# Minibinder design against an NADPH-dependent FMN reductase-like domain

The target is an NADPH-dependent FMN reductase-like domain-containing protein from Pseudomonadota.

Target sequence: MTKKIAVLVGSGSTTSISQLVANHLKNIAPASIQLNFVNIADLPLYDRDLDENSPAEYVRFRQEIAQADGFLFVTPEHNGGMSTMMKNAIDVGSRPMGQSLWPNKPAGIVSVAAGMSGGVRAADQLRVVASGGFINMPVAPFAANVGGVFNGVLNEQGEIVSESVVGMLQGFINSYADFIAKF

Starting binder: SVEYSSYDDDEGNYVEVYKYDEGDYTYYFNFYYKDGEFRYVVVDAADKDDNFLWEMIFWAEYVLNQ

A model of the two together, with the target as the first chain:
């Protein structure tokens, strides 16, 4: 049975590195999971005053994630954490109070860092947020960070061409699919 | 051969590093401990010129259940 996975990309640009990595993962995913992008770039910044009169973007987003069997979070690392856009989406999906859409939906994490190292802090922060409190998602106990974008990892068309990175991403998405299958 | 080193980082972790070359790649297995508790291992991959390519994090829950 194919699991429906909502892929949330923490950057608004269609040419962002996060989006390019997410596209690659969709293309190589095992048949047991179907990756569908859910737009979070149009979500107004969460404010609890919006719970009683939610914008159309919140309503659309909540409807889409309510239908998902699981989640894949793909975030750049900003200042040692997930992007503001990603955290905002998590907040929107957790409200109104008592109506959180996150609990018990399995999740995986991919971070993207352009630097010589990094991504661990964003992945660790996101795991803590997703697994705790009223979010309460089962999070895969492993994550991938795609780095080295300046070391021949991407071609001019934005395709991932490094054999090592391609192999790692295939290993990640296979392990993620195995994790998802348990739920 | 495997090269070993260790250090304390500026976030209070004790880090043990195992450097391992295989083929055209170098892998670093970084074991993180805080207050004596194992937290996670971070695997870094670099090419033969030590240019960073990718990393993966495996939290203690995953590692201890293998």
């Amino acid at each position: 049975m194919t699991k429906k996975i909502a892929v949330l990309v923490g950057s608004g640009s269609t040419t962002s590195i996060s989006q390019l990595v997410a596209n690659h993962l969709k293309n190589i995913a095992p048949a047991s999971i179907q990756l569908n992008f859910v737009n979070i770039a149009d979500l107004p910044l969460y404010d609890r005053d919006l719970d009683e009169n939610s914008p159309a973007e919140y309503v659309r987003f909540r409807q889409e994630i309510a239908q998902a069997d699981g989640f894949l979070f793909v975030t750049p690392e900003h200042n040692g954490g997930m992007s503001t856009m990603m955290k905002n989406a998590i907040d929107v999906g957790s409200r109104p109070m008592g109506q959180s859409l996150w609990p018990n939906k399995p999740a995986g994490i991919v971070s993207v860092a352009a630097g010589m190292s990094g991504g661990v802090r964003a992945a660790d922060q996101l795991r803590v947020v997703a697994s705790g409190g009223f979010i309460n998602m089962p999070v895969a106990p492993f994550a991938a960070n795609v780095g080295g974008v300046f070391n021949g990892v991407l071609n001019e068309q934005g395709e991932i061409v490094s054999e090592s990175v391609v192999g790692m991403l295939q290993g990640f998405i296979n392990s993620y699919a195995d994790f998802i299958a348990k739920f | 051969s495997v090269e070993y080193s260790s250090y304390d980082d500026d976030e209070g972790n004790y880090v043990e590093v195992y450097k391992y070359d295989e083929g055209d790649y170098t892998y670093y297995f970084n074991f993180y401990y805080k207050d004596g508790e194992f937290r996670y291992v971070v695997v870094d991959a670099a090419d033969k010129d030590d240019n960073f390519l990718w990393e993966m994090i495996f939290w203690a829950e995953y590692v201890l259940n293998q």

All structures and binding effects described here are computed predictions, not measurements.

## Strands facing target M116 to D124

The first variant is A46F, at an alanine in the binder's fourth strand that has no lasting contact with the target. The predicted effect is positive, and this variant becomes the reference. F46 reaches target M116, probably covering a hydrophobic side chain that alanine is too short to meet. Binder E11 also gains a salt bridge to target R121, while binder R39 loses its bridge to target D124.

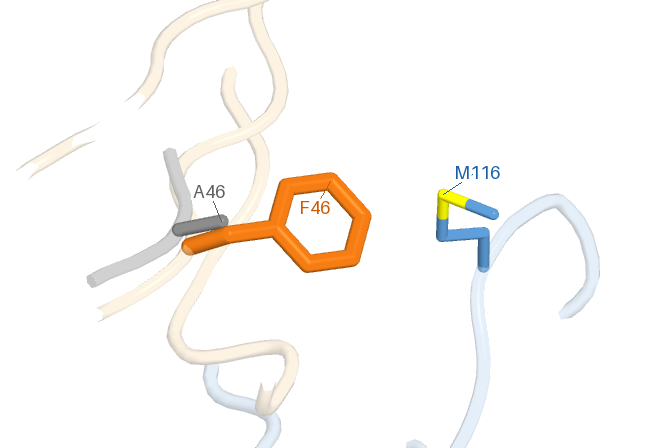
A46F beside target M116, with the old side chain gray, the new one orange and target residues blue. Throughout, dashed lines are the polar contacts of just the one model drawn; some don't hold up in repeat predictions, and the text doesn't count them.

E55S shortens a fifth-strand glutamate that pairs backbones with target N145 and also hydrogen-bonds to that residue and to the backbone of target S117. Computed binding goes up, so the reference now includes S55. Only the backbone pairing remains at this position, but binder D44 gains a hydrogen bond to target S117 and the R39 salt bridge returns. The smaller side chain may let the neighboring strand settle against the target.

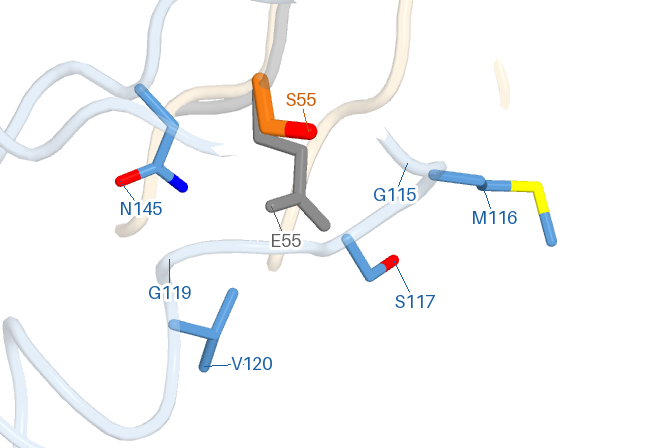
E55S with target G115, M116, S117, V120 and N145.

R39A removes the fourth-strand arginine that forms that bridge to target D124. It is predicted to weaken binding. Alanine makes no replacement contact, and binder Y40 slips away from target V120, suggesting that the charge pair helps hold this strand in place.

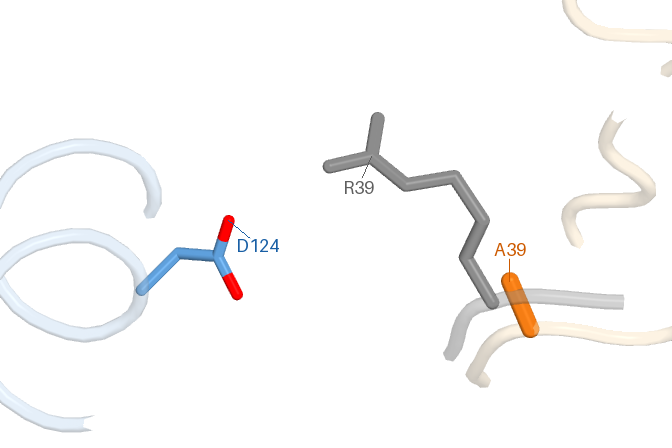
R39A near target D124.

## Around target D124, R127 and P141

W59D replaces a fifth-strand tryptophan that lies against target A123, D124, R127 and P141 to A143, hydrogen-bonds to D124 and pairs backbones with P141. Computed binding drops sharply. Aspartate keeps only the contacts with P141, and binder R39, Y40 and V42 lose their hold on the target helix. The likely costs are an emptied pocket and a negative charge near target D124.

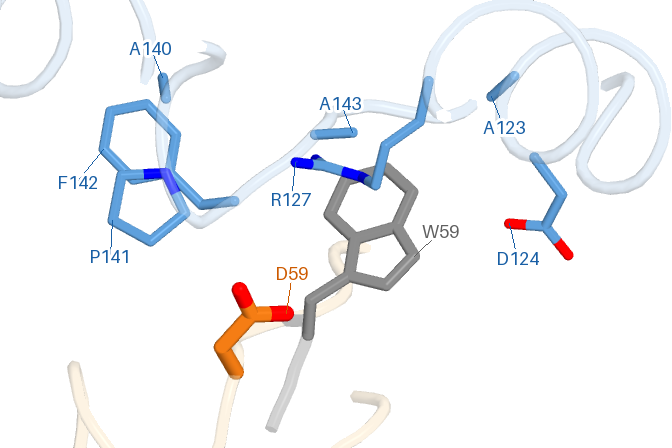
W59D among target A123, D124, R127 and A140 to A143.

D44E+E61L changes two acidic residues. Binder D44, in the fourth strand, touches target M116 and hydrogen-bonds to S117, while E61, in the binder's helix, touches target P141 and forms a salt bridge with R127. The predicted effect is negative. Neither new residue keeps a regular contact. Glutamate may be too long for the S117 site and leucine cannot pair with a charge, but their shares of the loss cannot be separated.

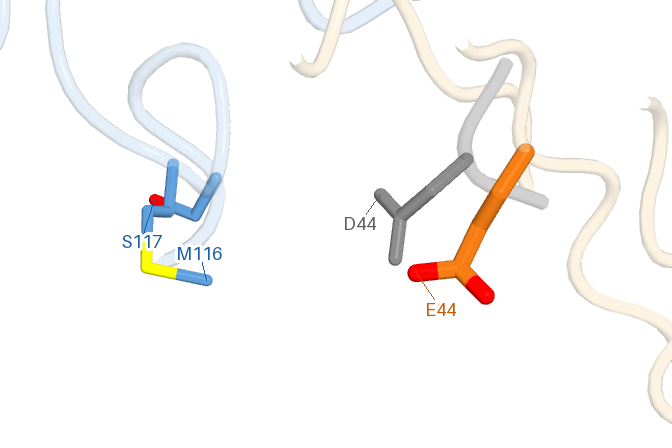
D44E beside target M116 and S117.

W59E puts a longer acid in place of the tryptophan between the target's helix and strand. This is predicted to weaken binding, though less than aspartate. Again only the P141 contacts survive, so extra length seems a poor substitute for the broad ring and its hydrogen bond to target D124.

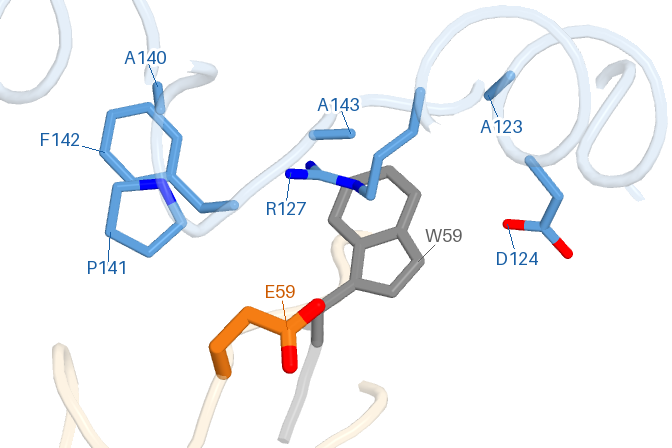
W59E among target A123, D124, R127 and A140 to A143.

## Target V120 and the nearby loop

Y40F+F52N alters a fourth-strand tyrosine resting on target V120 and a loop phenylalanine touching target A114, G115, M116 and G147. Computed binding is essentially unchanged, and the reference stays. F40 still meets V120, while N52 trades most of the ring's contacts for a hydrogen bond to the backbone of target G115.

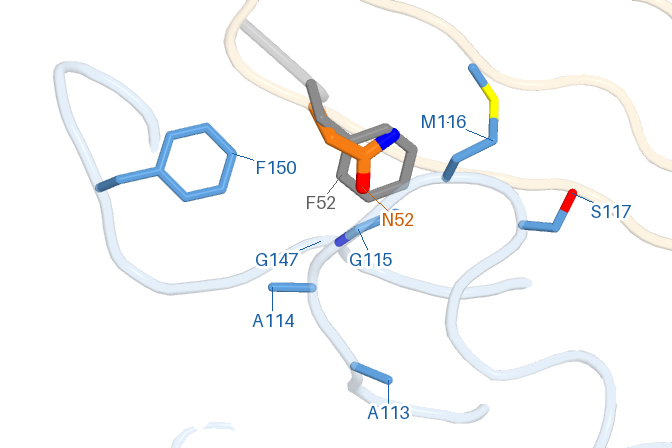
F52N with target A113 to S117, G147 and F150.

Y40F alone removes just the hydroxyl from the ring on target V120. The predicted effect is negative. Here F40 loses V120, and binder D44 loses a hydrogen bond to target S117. Y40 has no modelled hydrogen bond to the target, so the hydroxyl's role is unclear. Comparison with the double mutant suggests that F52N offsets the loss.

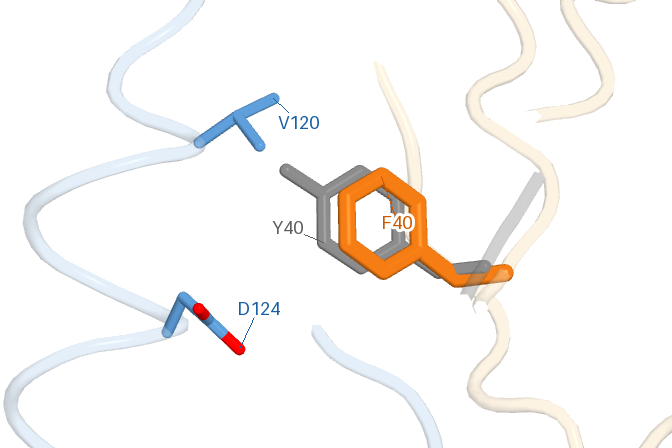
Y40F near target V120 and D124.

## Target N151 and the S164 helix

W54A truncates a fifth-strand tryptophan that hydrogen-bonds to target S164 and lies against V165 and M168. Computed binding goes down. Alanine only grazes its surroundings, probably leaving the hydrophobic face of this helix poorly covered, and it cannot supply the side-chain hydrogen bond.

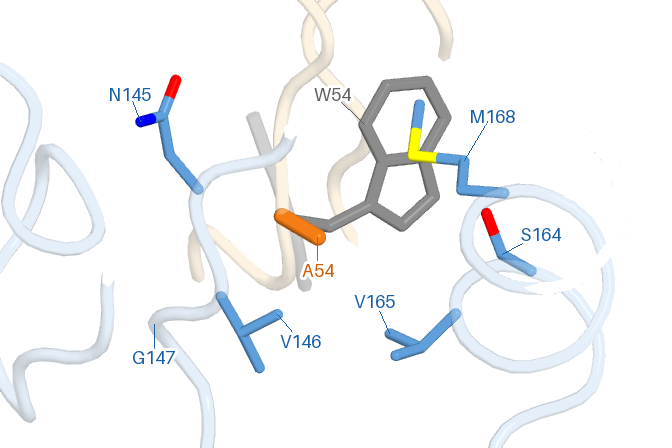
W54A with target N145 to G147, S164, V165 and M168.

N51F replaces a binder loop asparagine that touches target N151. It is predicted to weaken binding. The ring meets the same residue without finding a new partner, and binder Y40 loses target V120. A purely hydrophobic group may suit this polar spot poorly.

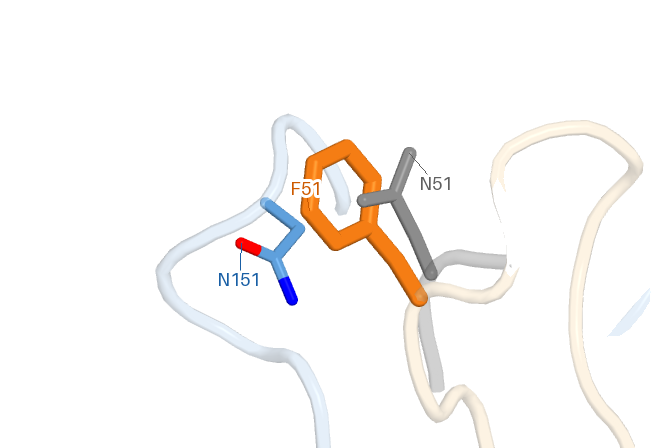
N51F beside target N151.

F31W+N51Y combines a change at that same N151-facing asparagine with one at a third-strand phenylalanine that makes no sustained target contact. The predicted effect is positive, and both mutations enter the reference. Y51 touches target N151, W31 stays off the interface, and binder E11 gains packing against target R121. Tyrosine's hydroxyl might suit the polar surroundings better than phenylalanine does, or W31 might adjust the binder's fold. Neither is tested alone, so neither can take the credit.

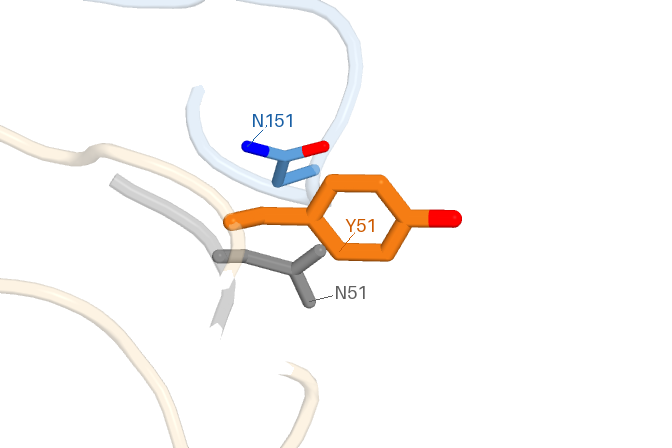
N51Y beside target N151.

## The binder's sheet and its paired edge

E22D shortens a second-strand glutamate that does not engage the target. The predicted effect is neutral, and the mutation is not kept. Aspartate also makes no contact, as expected for a conservative change away from the interface.

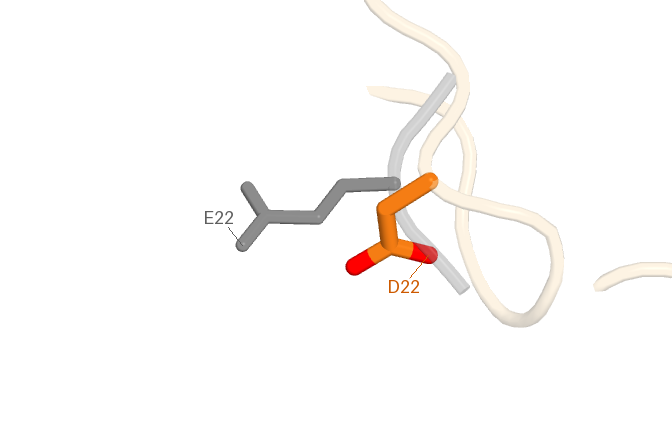
E22D, with no target residue close enough to draw.

Y14L+F58Y changes a second-strand tyrosine with no regular target contact and a fifth-strand phenylalanine lying against target F142. Computed binding falls. L14 remains off the interface and Y58 still meets F142, but binder E11 loses target R121 and binder Y28 loses target M116. The added hydroxyl may be unwelcome, or leucine may disturb the sheet; the contacts do not settle which.

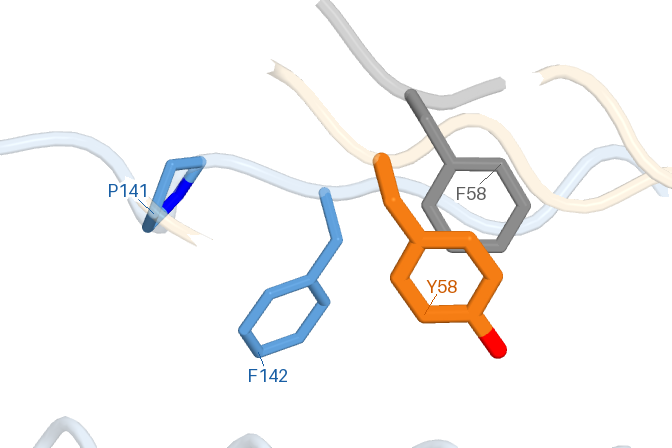
Y14L+F58Y, showing position 58 beside target P141 and F142.

S6P+Y33F alters residues in the first and third strands, neither of which holds on to the target. Computed binding stays about level, and the reference is retained. The new residues make no contacts either. Elsewhere, binder F52 gains a backbone hydrogen bond to target G148, while binder W54 loses some packing against target S164.

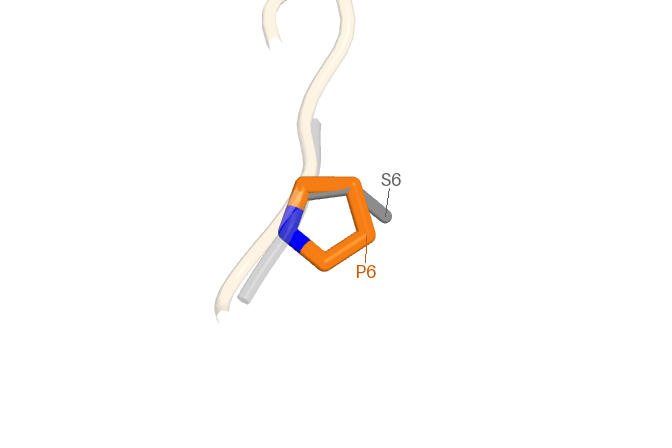
S6P, with no target residue within drawing range.

S55E restores glutamate where serine only pairs backbones with target N145. The predicted effect is negative, mirroring the earlier gain from E55S. Glutamate recovers an extra hydrogen bond to N145, yet the binder's E11 and Y28 contacts disappear. Its bulk or charge apparently costs more than the bond returns.

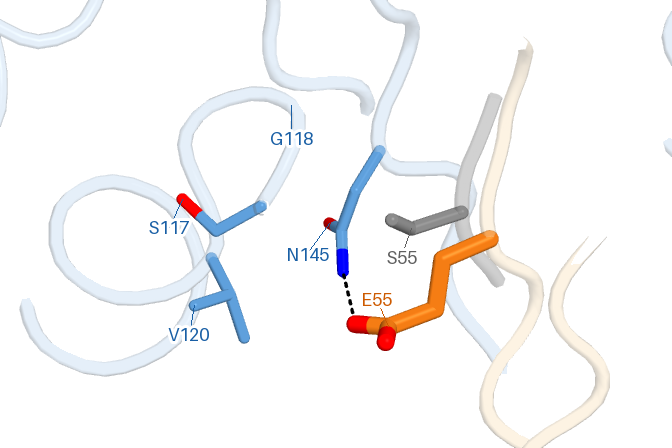
S55E with target S117, G118, V120 and N145.

F58I exchanges the ring lying against target F142 for a branched aliphatic side chain. This is predicted to weaken binding greatly. Isoleucine only skims target P141 and F142, and binder Y28 and D44 lose contact with target M116. Hydrophobicity alone seems insufficient here, probably because the ring's shape and reach matter.

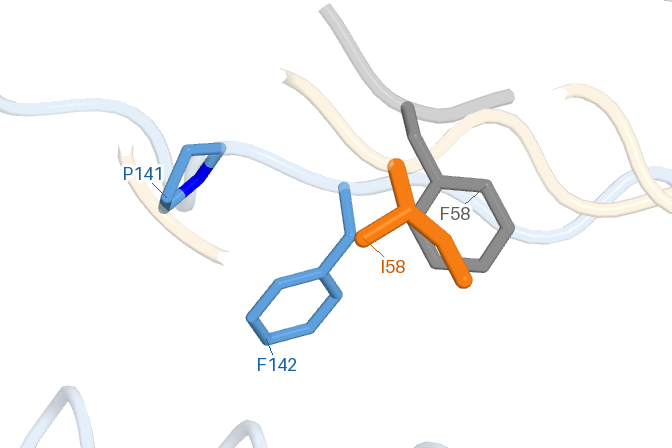
F58I beside target P141 and F142.

## The resulting design

The best design is F31W+A46F+N51Y+E55S. Its predicted binding is far stronger than that of the starting binder, and its interface is modelled with confidence.

Final binder: SVEYSSYDDDEGNYVEVYKYDEGDYTYYFNWYYKDGEFRYVVVDAFDKDDYFLWSMIFWAEYVLNQ

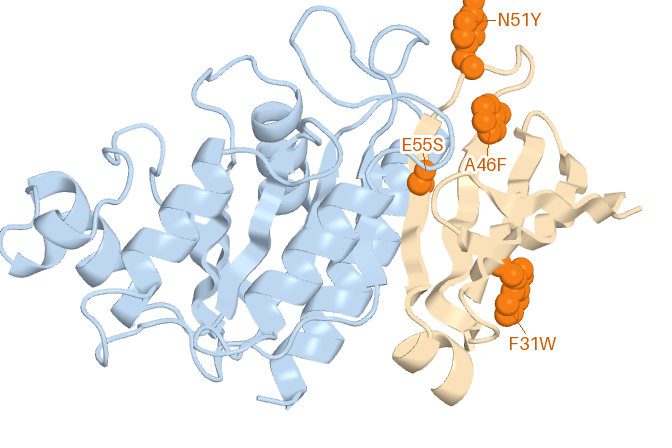
The final complex, with the target pale blue, the binder pale orange and the mutated side chains as orange spheres.

## What the target wants

The predictions favor a binder edge strand whose residues 53, 55, 57 and 59 pair backbones with target G147, N145, A143 and P141. Large aromatic side chains anchor it: binder W59 between target D124 and P141, F58 against target F142, and W54 against target S164, V165 and M168. Position 55 does better with a small serine than with glutamate.

On the neighboring strand, the models favor binder F46 over target M116, Y40 on target V120 and R39 paired with target D124. Binder D44 at target S117 and E61 at target R127 are worth keeping, though they are only tested together. Y51 is supported only alongside W31.

The predictions argue against acids at binder position 59, isoleucine at 58, alanine at 39 or 54, and phenylalanine introduced alone at 40 or 51. An extra hydrogen bond is no guarantee of stronger computed binding when contacts elsewhere are lost.